Client: A histidine sits among leucines and phenylalanines on the helical face of this target, Ankyrin-repeat protein A from Enterobacteriaceae. How does an 86-residue minibinder meet it?

The target sequence is: MFSAIQHKQQNVVEMVYLALSDHARLFGFTAEDIMDFWQHKAPQKYSAFELACELGHRVIAELIFNTLNKMAESFGFTDNPRYIAEKNYMEALLKKASPHTVR

The starting binder is: QSLKTITFTMKLSPERVAALEEDARAIRAAGEAALLGADHFSLSAEVDEKDPNVFSFNARFKEKGFRVRVDVNKKTKEMTVTSEVQ

Folding the sequences together gives this model.
């Protein structure tokens, strides 16, 4: 997953998050399991979302963000404090990202 | 054992197939470096040994032992996504 984000391979990233989104309930994943998927950090100390933001891959960052929001609504944990904190954090990072950020 | 895998299939546009094939070529070109960087997450791409029209991605997550395989047939434009939990 992180290698695909690092190389801006957004099509495969989309398919993997689609599989997670569509299949998680059938596997019996909990809200905490889902939050673990989003908050896991690779050895380079970034989550998948943070890596996408750091590299300026906005389409991938938005995909990861929107997938979490859709899952929270579908699973009924939009009022979970862990989710709310993560959502607010991700929104803040997306607002800091500029279409013409040069770095 | 009995409910450890889930699969779905869908048709893709020619444009989506081409984009996925490009991603697969990039992952293969990255080679073992991409695999070695993935102690907790890994992603690989391959062409099927028996049918060169079929290429696939394999993604592995640390959480729950969750794994995803995506198979794409560039002739039929069918994509099969298979998820597994260990």
């Amino acid at each position: 997953m992180f290698s695909a984000i690092q190389h801006k391979q957004q099509n495969v990233v989309e398919m993997v998050y689609l599989a997670l989104s569509d299949h998680a309930r059938l596997f019996g994943f909990t809200a905490e399991d889902i939050m673990d998927f989003w908050q896991h950090k690779a050895p380079q100390k970034y989550s998948a979302f943070e890596l996408a933001c750091e590299l300026g891959h906005r389409v991938i960052a938005e995909l990861i963000f929107n997938t979490l929001n859709k899952m929270a609504e579908s699973f009924g944990f939009t009022d979970n404090p862990r989710y709310i904190a993560e959502k607010n954090y991700m929104e803040a990072l997306l607002k800091k990202a500029s279409p013409h950020t040069v770095r | 054992q009995s409910l450890k895998t889930i699969t779905f299939t869908m048709k893709l546009s020619p444009e989506r197939v081409a984009a996925l094939e490009e991603d697969a070529r990039a992952i293969r070109a990255a080679g073992e470096a991409a695999l070695l960087g993935a102690d907790h997450f890994s992603l690989s791409a391959e062409v099927d040994e028996k049918d060169p029209n079929v290429f696939s991605f394999n993604a592995r997550f640390k959480e729950k032992g969750f794994r995803v395989r995506v198979d794409v047939n560039k002739k039929t434009k069918e994509m099969t996504v298979t998820s597994e939990v260990q």

Consultant: That histidine is target His23, and binder Ser83 hydrogen bonds to it. The binder's strands cover a largely nonpolar surface that includes target Val12, Val16, Ala19 and Phe27, while its helix and loops add polar contacts. All structures and outcomes here come from computed models of the complex, not from measurements.

Client: What does p.Ser83Phe do, in the binder's fifth strand?

Consultant: Predicted binding is greatly reduced. Serine hydrogen bonds to target His23 and lies against Phe27, whereas the variant has no reliable placement. A phenyl ring cannot make that bond and probably needs more room than is available. The start remains the running best.

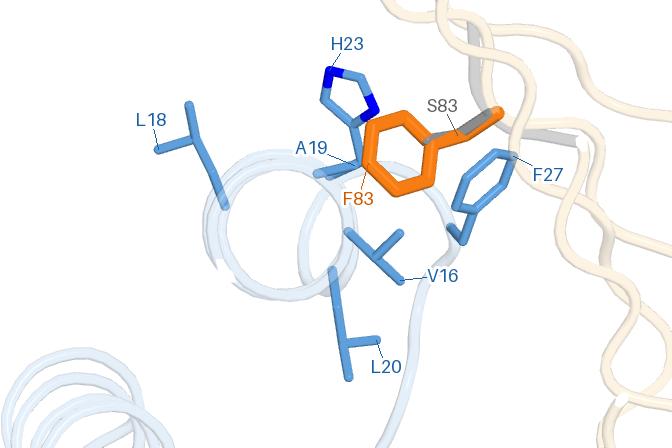
The p.Ser83Phe variant overlaid on the earlier pose near target His23 and Phe27, with the old side chain gray, the new one orange and target residues blue. In every panel, a dashed line is a polar contact in that particular model; the text goes by what most predictions agree on, which may be fewer bonds.

Client: And p.Glu63Asp, in a loop?

Consultant: It ranks worse. Glutamate rests against target Asp36 and Phe37 and hydrogen bonds to target His40. Aspartate keeps the charge but is one carbon shorter, so reach may matter, although the variant's pose is too uncertain to tell.

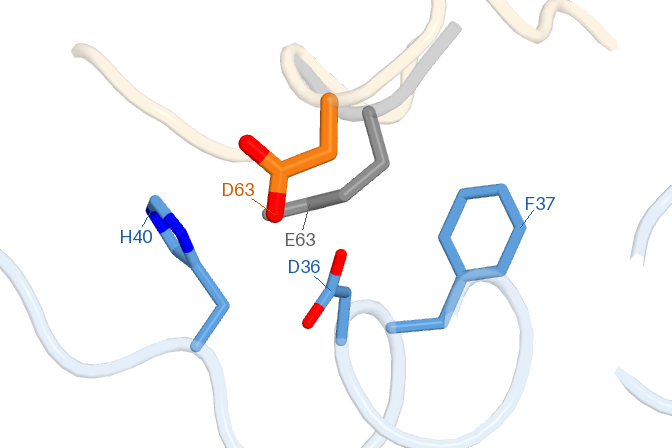
Substitution p.Glu63Asp beside target Asp36, Phe37 and His40.

Client: How about the loop substitutions p.Ala33Gly/p.Ala34Phe/p.Ala38Gly?

Consultant: The modelled interface improves, and this becomes the running best. Binder Ala34 only grazes target Ser3, while phenylalanine there packs against target Ile5. Position 33 has no lasting contact either way, Gly38 now brushes target Gln44 and Leu51, and binder Leu36 gains contact with target Ile60. Extra nonpolar packing and a more flexible loop may both help, but their contributions cannot be separated.

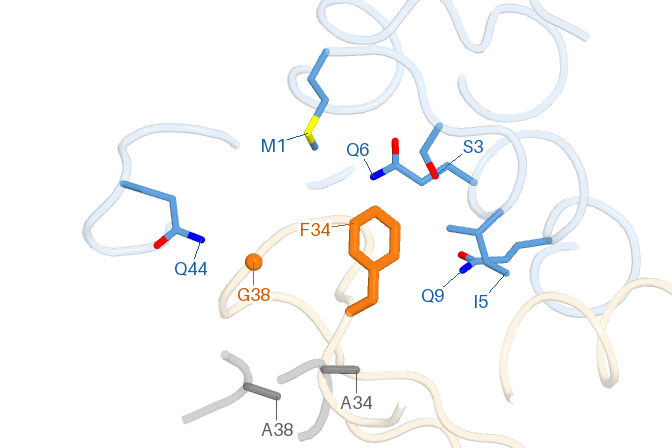
Substitutions p.Ala34Phe and p.Ala38Gly with target Ser3, Ile5 and Gln44.

Client: On that background, what about p.Ile6Asn in the first strand?

Consultant: Computed binding goes down sharply. Both side chains touch target His23, Leu26 and Phe27, and binder Leu20 even gains contact with target Met15. The likely cost is chemical: a polar amide replaces hydrocarbon against a greasy patch, with no hydrogen bond to compensate.

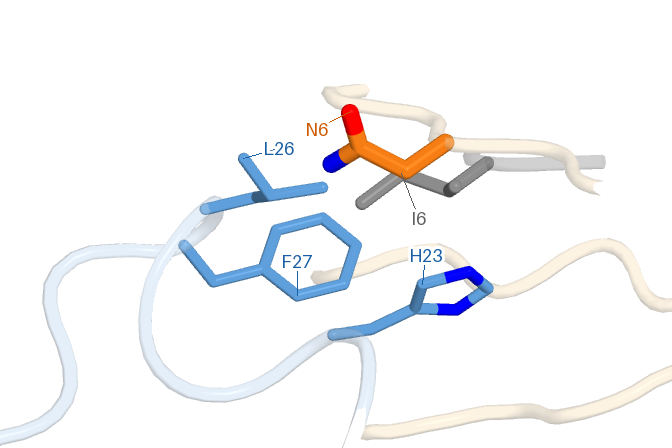
Substitution p.Ile6Asn against target His23, Leu26 and Phe27.

Client: What happens with p.Asp39Thr/p.Val68Glu/p.Ser83Tyr?

Consultant: That variant ranks far worse, with no dependable pose. In the running best, loop residue Asp39 skims the target, Val68 in the fourth strand covers target Val16 and Ala19, and Ser83 bonds to target His23. Burying a charge at 68 and adding a ring at 83 are both plausible causes, though neither is isolated here.

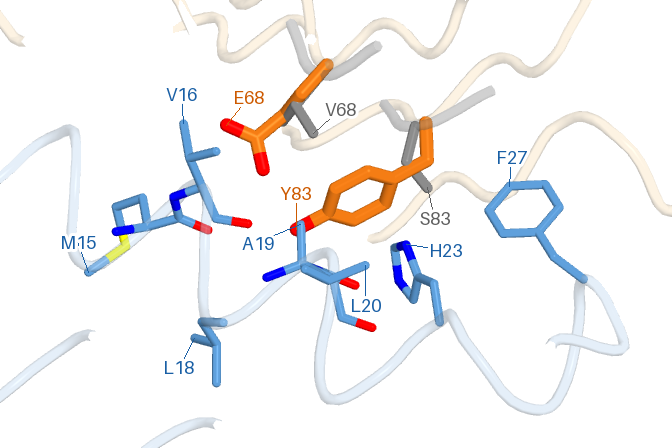
Substitutions p.Ser83Tyr and p.Val68Glu overlaid on the earlier pose, near target Val16, Ala19 and His23.

Client: And p.Val70Ile, in the fourth strand?

Consultant: It is predicted to bind more tightly and is carried forward. Valine scarcely reaches target Met15, while isoleucine packs against it. The extra carbon appears to fill a small gap while keeping the branched shape that suits a strand.

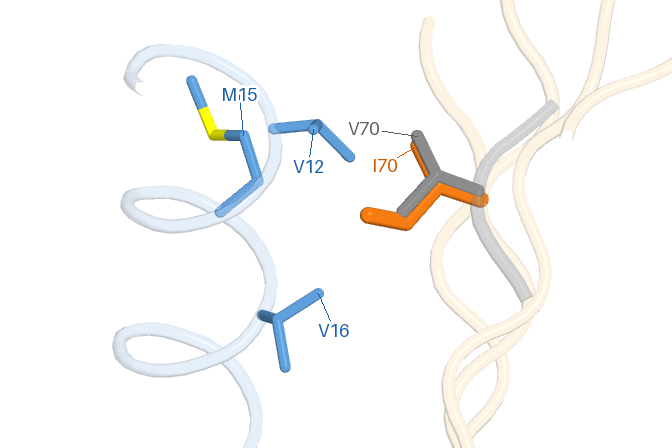
Substitution p.Val70Ile with target Val12, Met15 and Val16.

Client: What does p.Ala59Met do in the third strand?

Consultant: The modelled interface deteriorates badly. Alanine's methyl group sits directly on target Val16, and with methionine no trustworthy arrangement emerges. The fit there is probably too close for a long side chain.

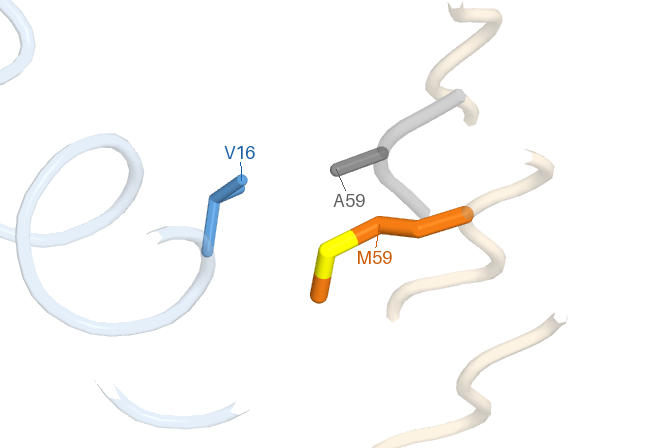
Substitution p.Ala59Met opposite target Val16.

Client: How does p.Ser83Ile fare?

Consultant: It ranks far worse. Isoleucine lacks the hydroxyl that bonds to target His23, and the binder's placement becomes uncertain. Phenylalanine, tyrosine and isoleucine are all bulkier than serine, so crowding, loss of serine's bond, or both could be responsible.

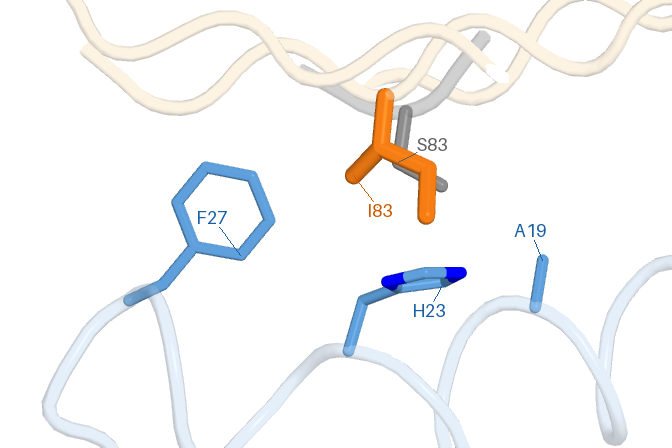
Substitution p.Ser83Ile near target Ala19, His23 and Phe27.

Client: What about p.Phe61Leu, in the third strand?

Consultant: Predicted binding is much reduced. The ring spans target Val16, Tyr17 and Phe37, but leucine retains only Phe37. Binder Phe66 also loses its contact with target Phe37, which suggests that the ring both covers the surface and supports its neighbour.

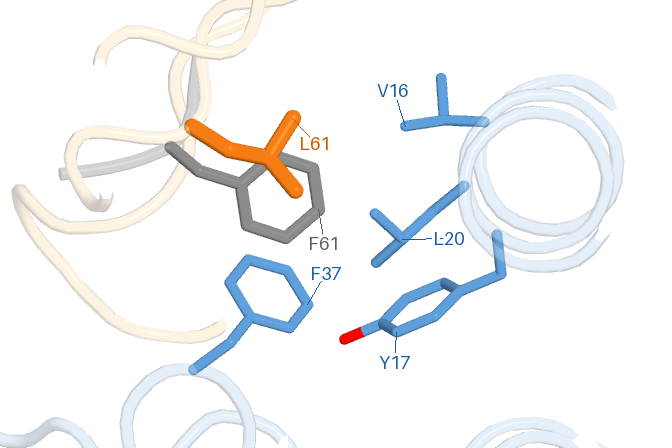
Substitution p.Phe61Leu among target Val16, Tyr17, Leu20 and Phe37.

Client: And p.Val85Leu, in the fifth strand?

Consultant: Computed binding goes down. Either residue lies against target Phe27 and Phe29, so the contacts do not explain it. Valine's greater preference for strands is one possibility.

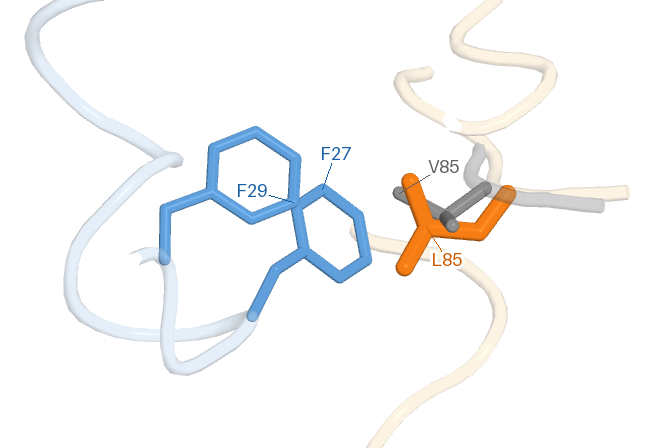
Substitution p.Val85Leu beside target Phe27 and Phe29.

Client: What does p.Glu22Lys do on the binder's helix?

Consultant: This variant is predicted to bind more weakly. Glutamate forms a salt bridge with target Lys8, whereas lysine finds no stable partner. Replacing an attractive pair with like charges is the likely reason.

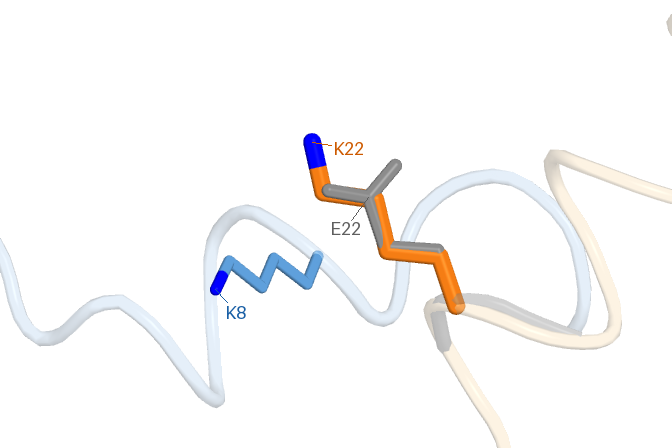
Substitution p.Glu22Lys near target Lys8.

Client: How about p.Gly37Glu, in the loop after the helix?

Consultant: It ranks worse. Glycine lightly touches target Ala48 and Leu51, and glutamate makes no persistent contact, although binder Asp39 picks up target Lys45. A carboxylate may suit that nonpolar patch poorly, or the loop may need glycine's flexibility.

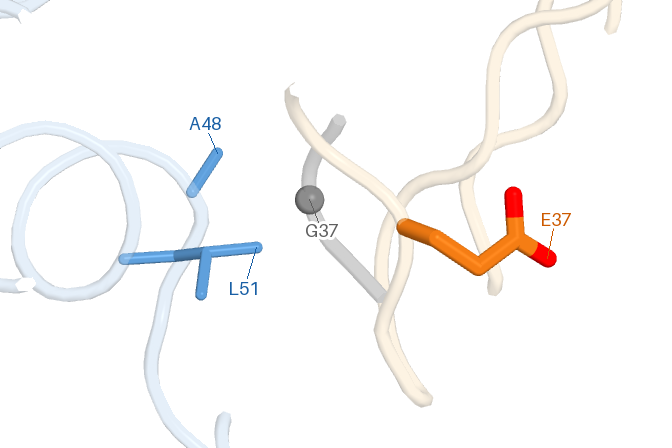
Substitution p.Gly37Glu with target Ala48 and Leu51.

Client: And p.Ile6Phe/p.Arg16His/p.Leu36Lys?

Consultant: Computed binding falls steeply, leaving no credible pose. Beforehand, Ile6 sits on target His23, Leu26 and Phe27, helix residue Arg16 forms a salt bridge with target Glu14, and Leu36 grazes target Val13, Leu51 and Ile60. Added bulk, a lost ion pair and a charge near nonpolar residues could each contribute.

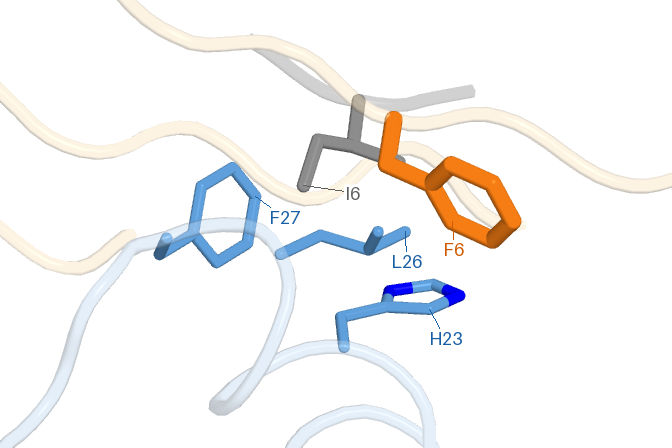
Substitution p.Ile6Phe with target His23, Leu26 and Phe27.

Client: What happens with p.Phe66Tyr, in the fourth strand?

Consultant: The modelled interface deteriorates. Tyrosine keeps the ring's contacts with target Leu20, Phe27 and Phe37 and adds hydrogen bonds to the backbone of target Ala19 and Leu20. The contacts alone do not account for the decline, but burying the hydroxyl may cost more than those bonds return.

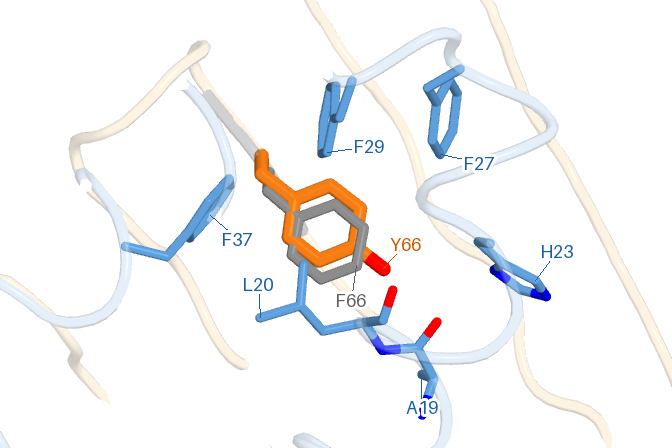
Substitution p.Phe66Tyr among target Ala19, Leu20, Phe27 and Phe37.

Client: And p.His40Phe, in the binder loop before the second strand?

Consultant: Predicted binding is essentially unchanged, so the running best keeps histidine. It touches target Phe37 and Ala48 and hydrogen bonds to the Phe37 backbone. Phenylalanine instead lies on target Ser47, Ala48 and Leu51, while binder Phe61 loses target Tyr17. The gains and losses seem to cancel.

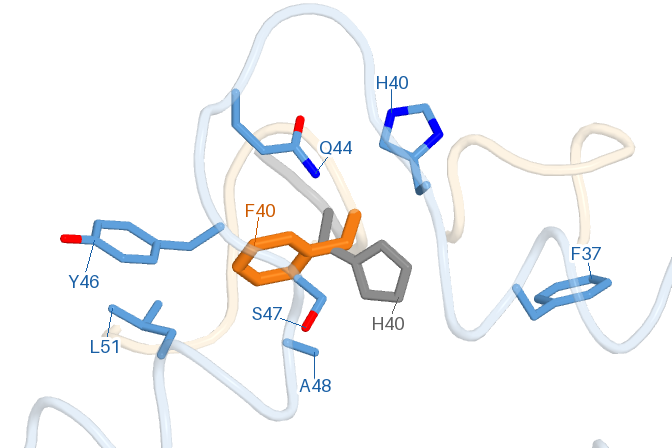
Binder substitution p.His40Phe near target Phe37, Ser47, Ala48 and Leu51.

Client: What about p.Arg16His/p.Gly37Phe/p.Leu43Gln?

Consultant: It is predicted to bind far more weakly. Binder Phe37 reaches well beyond glycine, packing against target Val13, Ala48, Leu51, Ala52 and Ile60, and binder His40 gains hydrogen bonds to the target backbone. However, His16 lacks the salt bridge to target Glu14. In the second strand, Gln43 only brushes target Val12, where leucine packs, and binder Leu20 loses that valine too. These losses probably outweigh the gains, though no single substitution can be blamed.

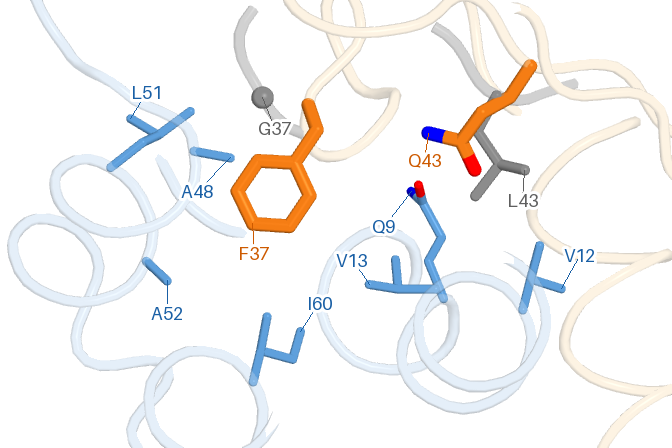
Substitutions p.Gly37Phe and p.Leu43Gln with target Val12, Val13, Leu51 and Ile60.

Client: How does p.Leu3Gly/p.Ile70Val/p.Glu84Asn fare?

Consultant: It ranks far worse. Near the binder's N-terminus, Gly3 gives up leucine's light touch on target Leu26 and Phe27, although binder Lys4 gains a hydrogen bond to the Leu26 backbone. Position 84 skims target Phe27 either way. Val70 undoes the earlier gain in packing against target Met15, which likely explains some of the drop, and the other substitutions may add to it.

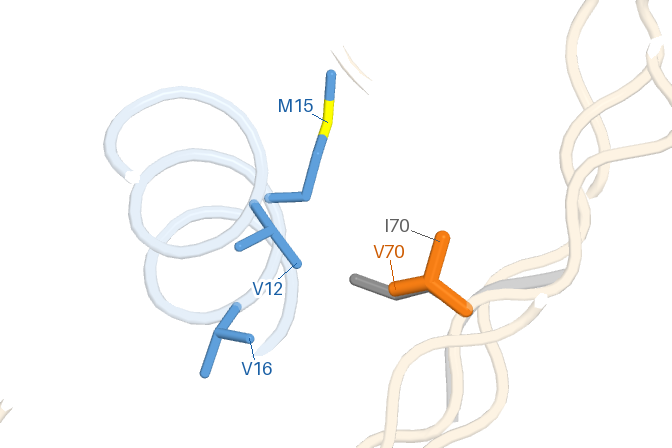
Substitution p.Ile70Val beside target Val12, Met15 and Val16.

Client: And p.Phe8Val, in the first strand?

Consultant: Predicted binding is improved, making this the running best. Phenylalanine packs against target His23, while valine hardly reaches it. Elsewhere, binder Asp39 gains a salt bridge with target Lys45, and binder Glu63 loses its hydrogen bond to target His40. The local contacts offer no clear reason, though a smaller residue may let the binder settle differently.

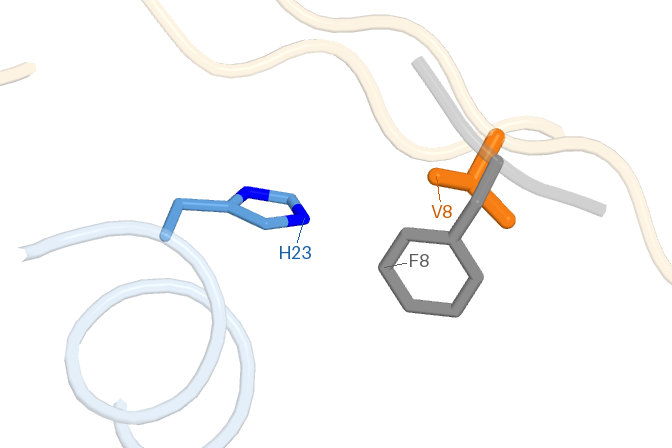
Substitution p.Phe8Val next to target His23.

Client: Which design is best overall?

Consultant: The one carrying p.Phe8Val/p.Ala33Gly/p.Ala34Phe/p.Ala38Gly/p.Val70Ile. It ranks far better than the start, and its interface is predicted with confidence.

Its sequence is: QSLKTITVTMKLSPERVAALEEDARAIRAAGEGFLLGGDHFSLSAEVDEKDPNVFSFNARFKEKGFRVRIDVNKKTKEMTVTSEVQ

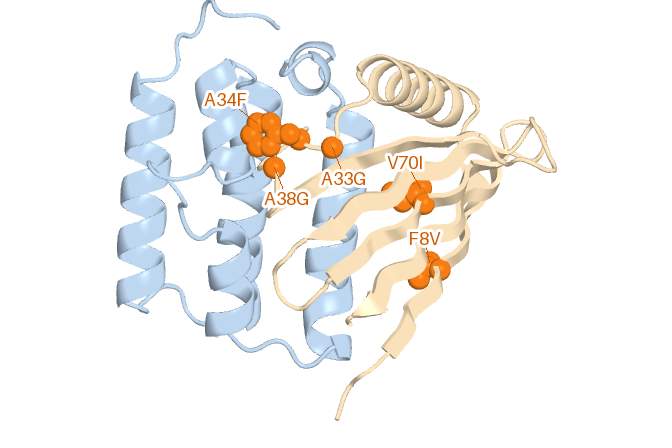
The whole final complex, with the target pale blue, the binder pale orange and side chains that differ from the start as orange spheres.

Client: So what does this target want from a binder?

Consultant: The predictions favor a nonpolar sheet face with closely matched side-chain sizes. That means Ile6 against target Leu26 and Phe27, Phe61 and Phe66 around target Phe37, a small Ala59 over target Val16, Ile70 on target Met15, and Val85 by target Phe27 and Phe29. Beside target His23, they favor a small hydrogen-bonding serine at 83 and valine over phenylalanine at 8. Nonpolar Leu43 and Val68 also appear worth keeping, as does the loop with Gly33, Phe34 and Gly38, though that evidence comes from combined substitutions.

Around this face, the models favor glutamate at 22 for target Lys8, glutamate's reach at 63, and probably arginine at 16 for target Glu14. They disfavor bulk at 59 or 83, trimming the ring at 61 to leucine, and polar groups on the nonpolar face, even when those groups add hydrogen bonds.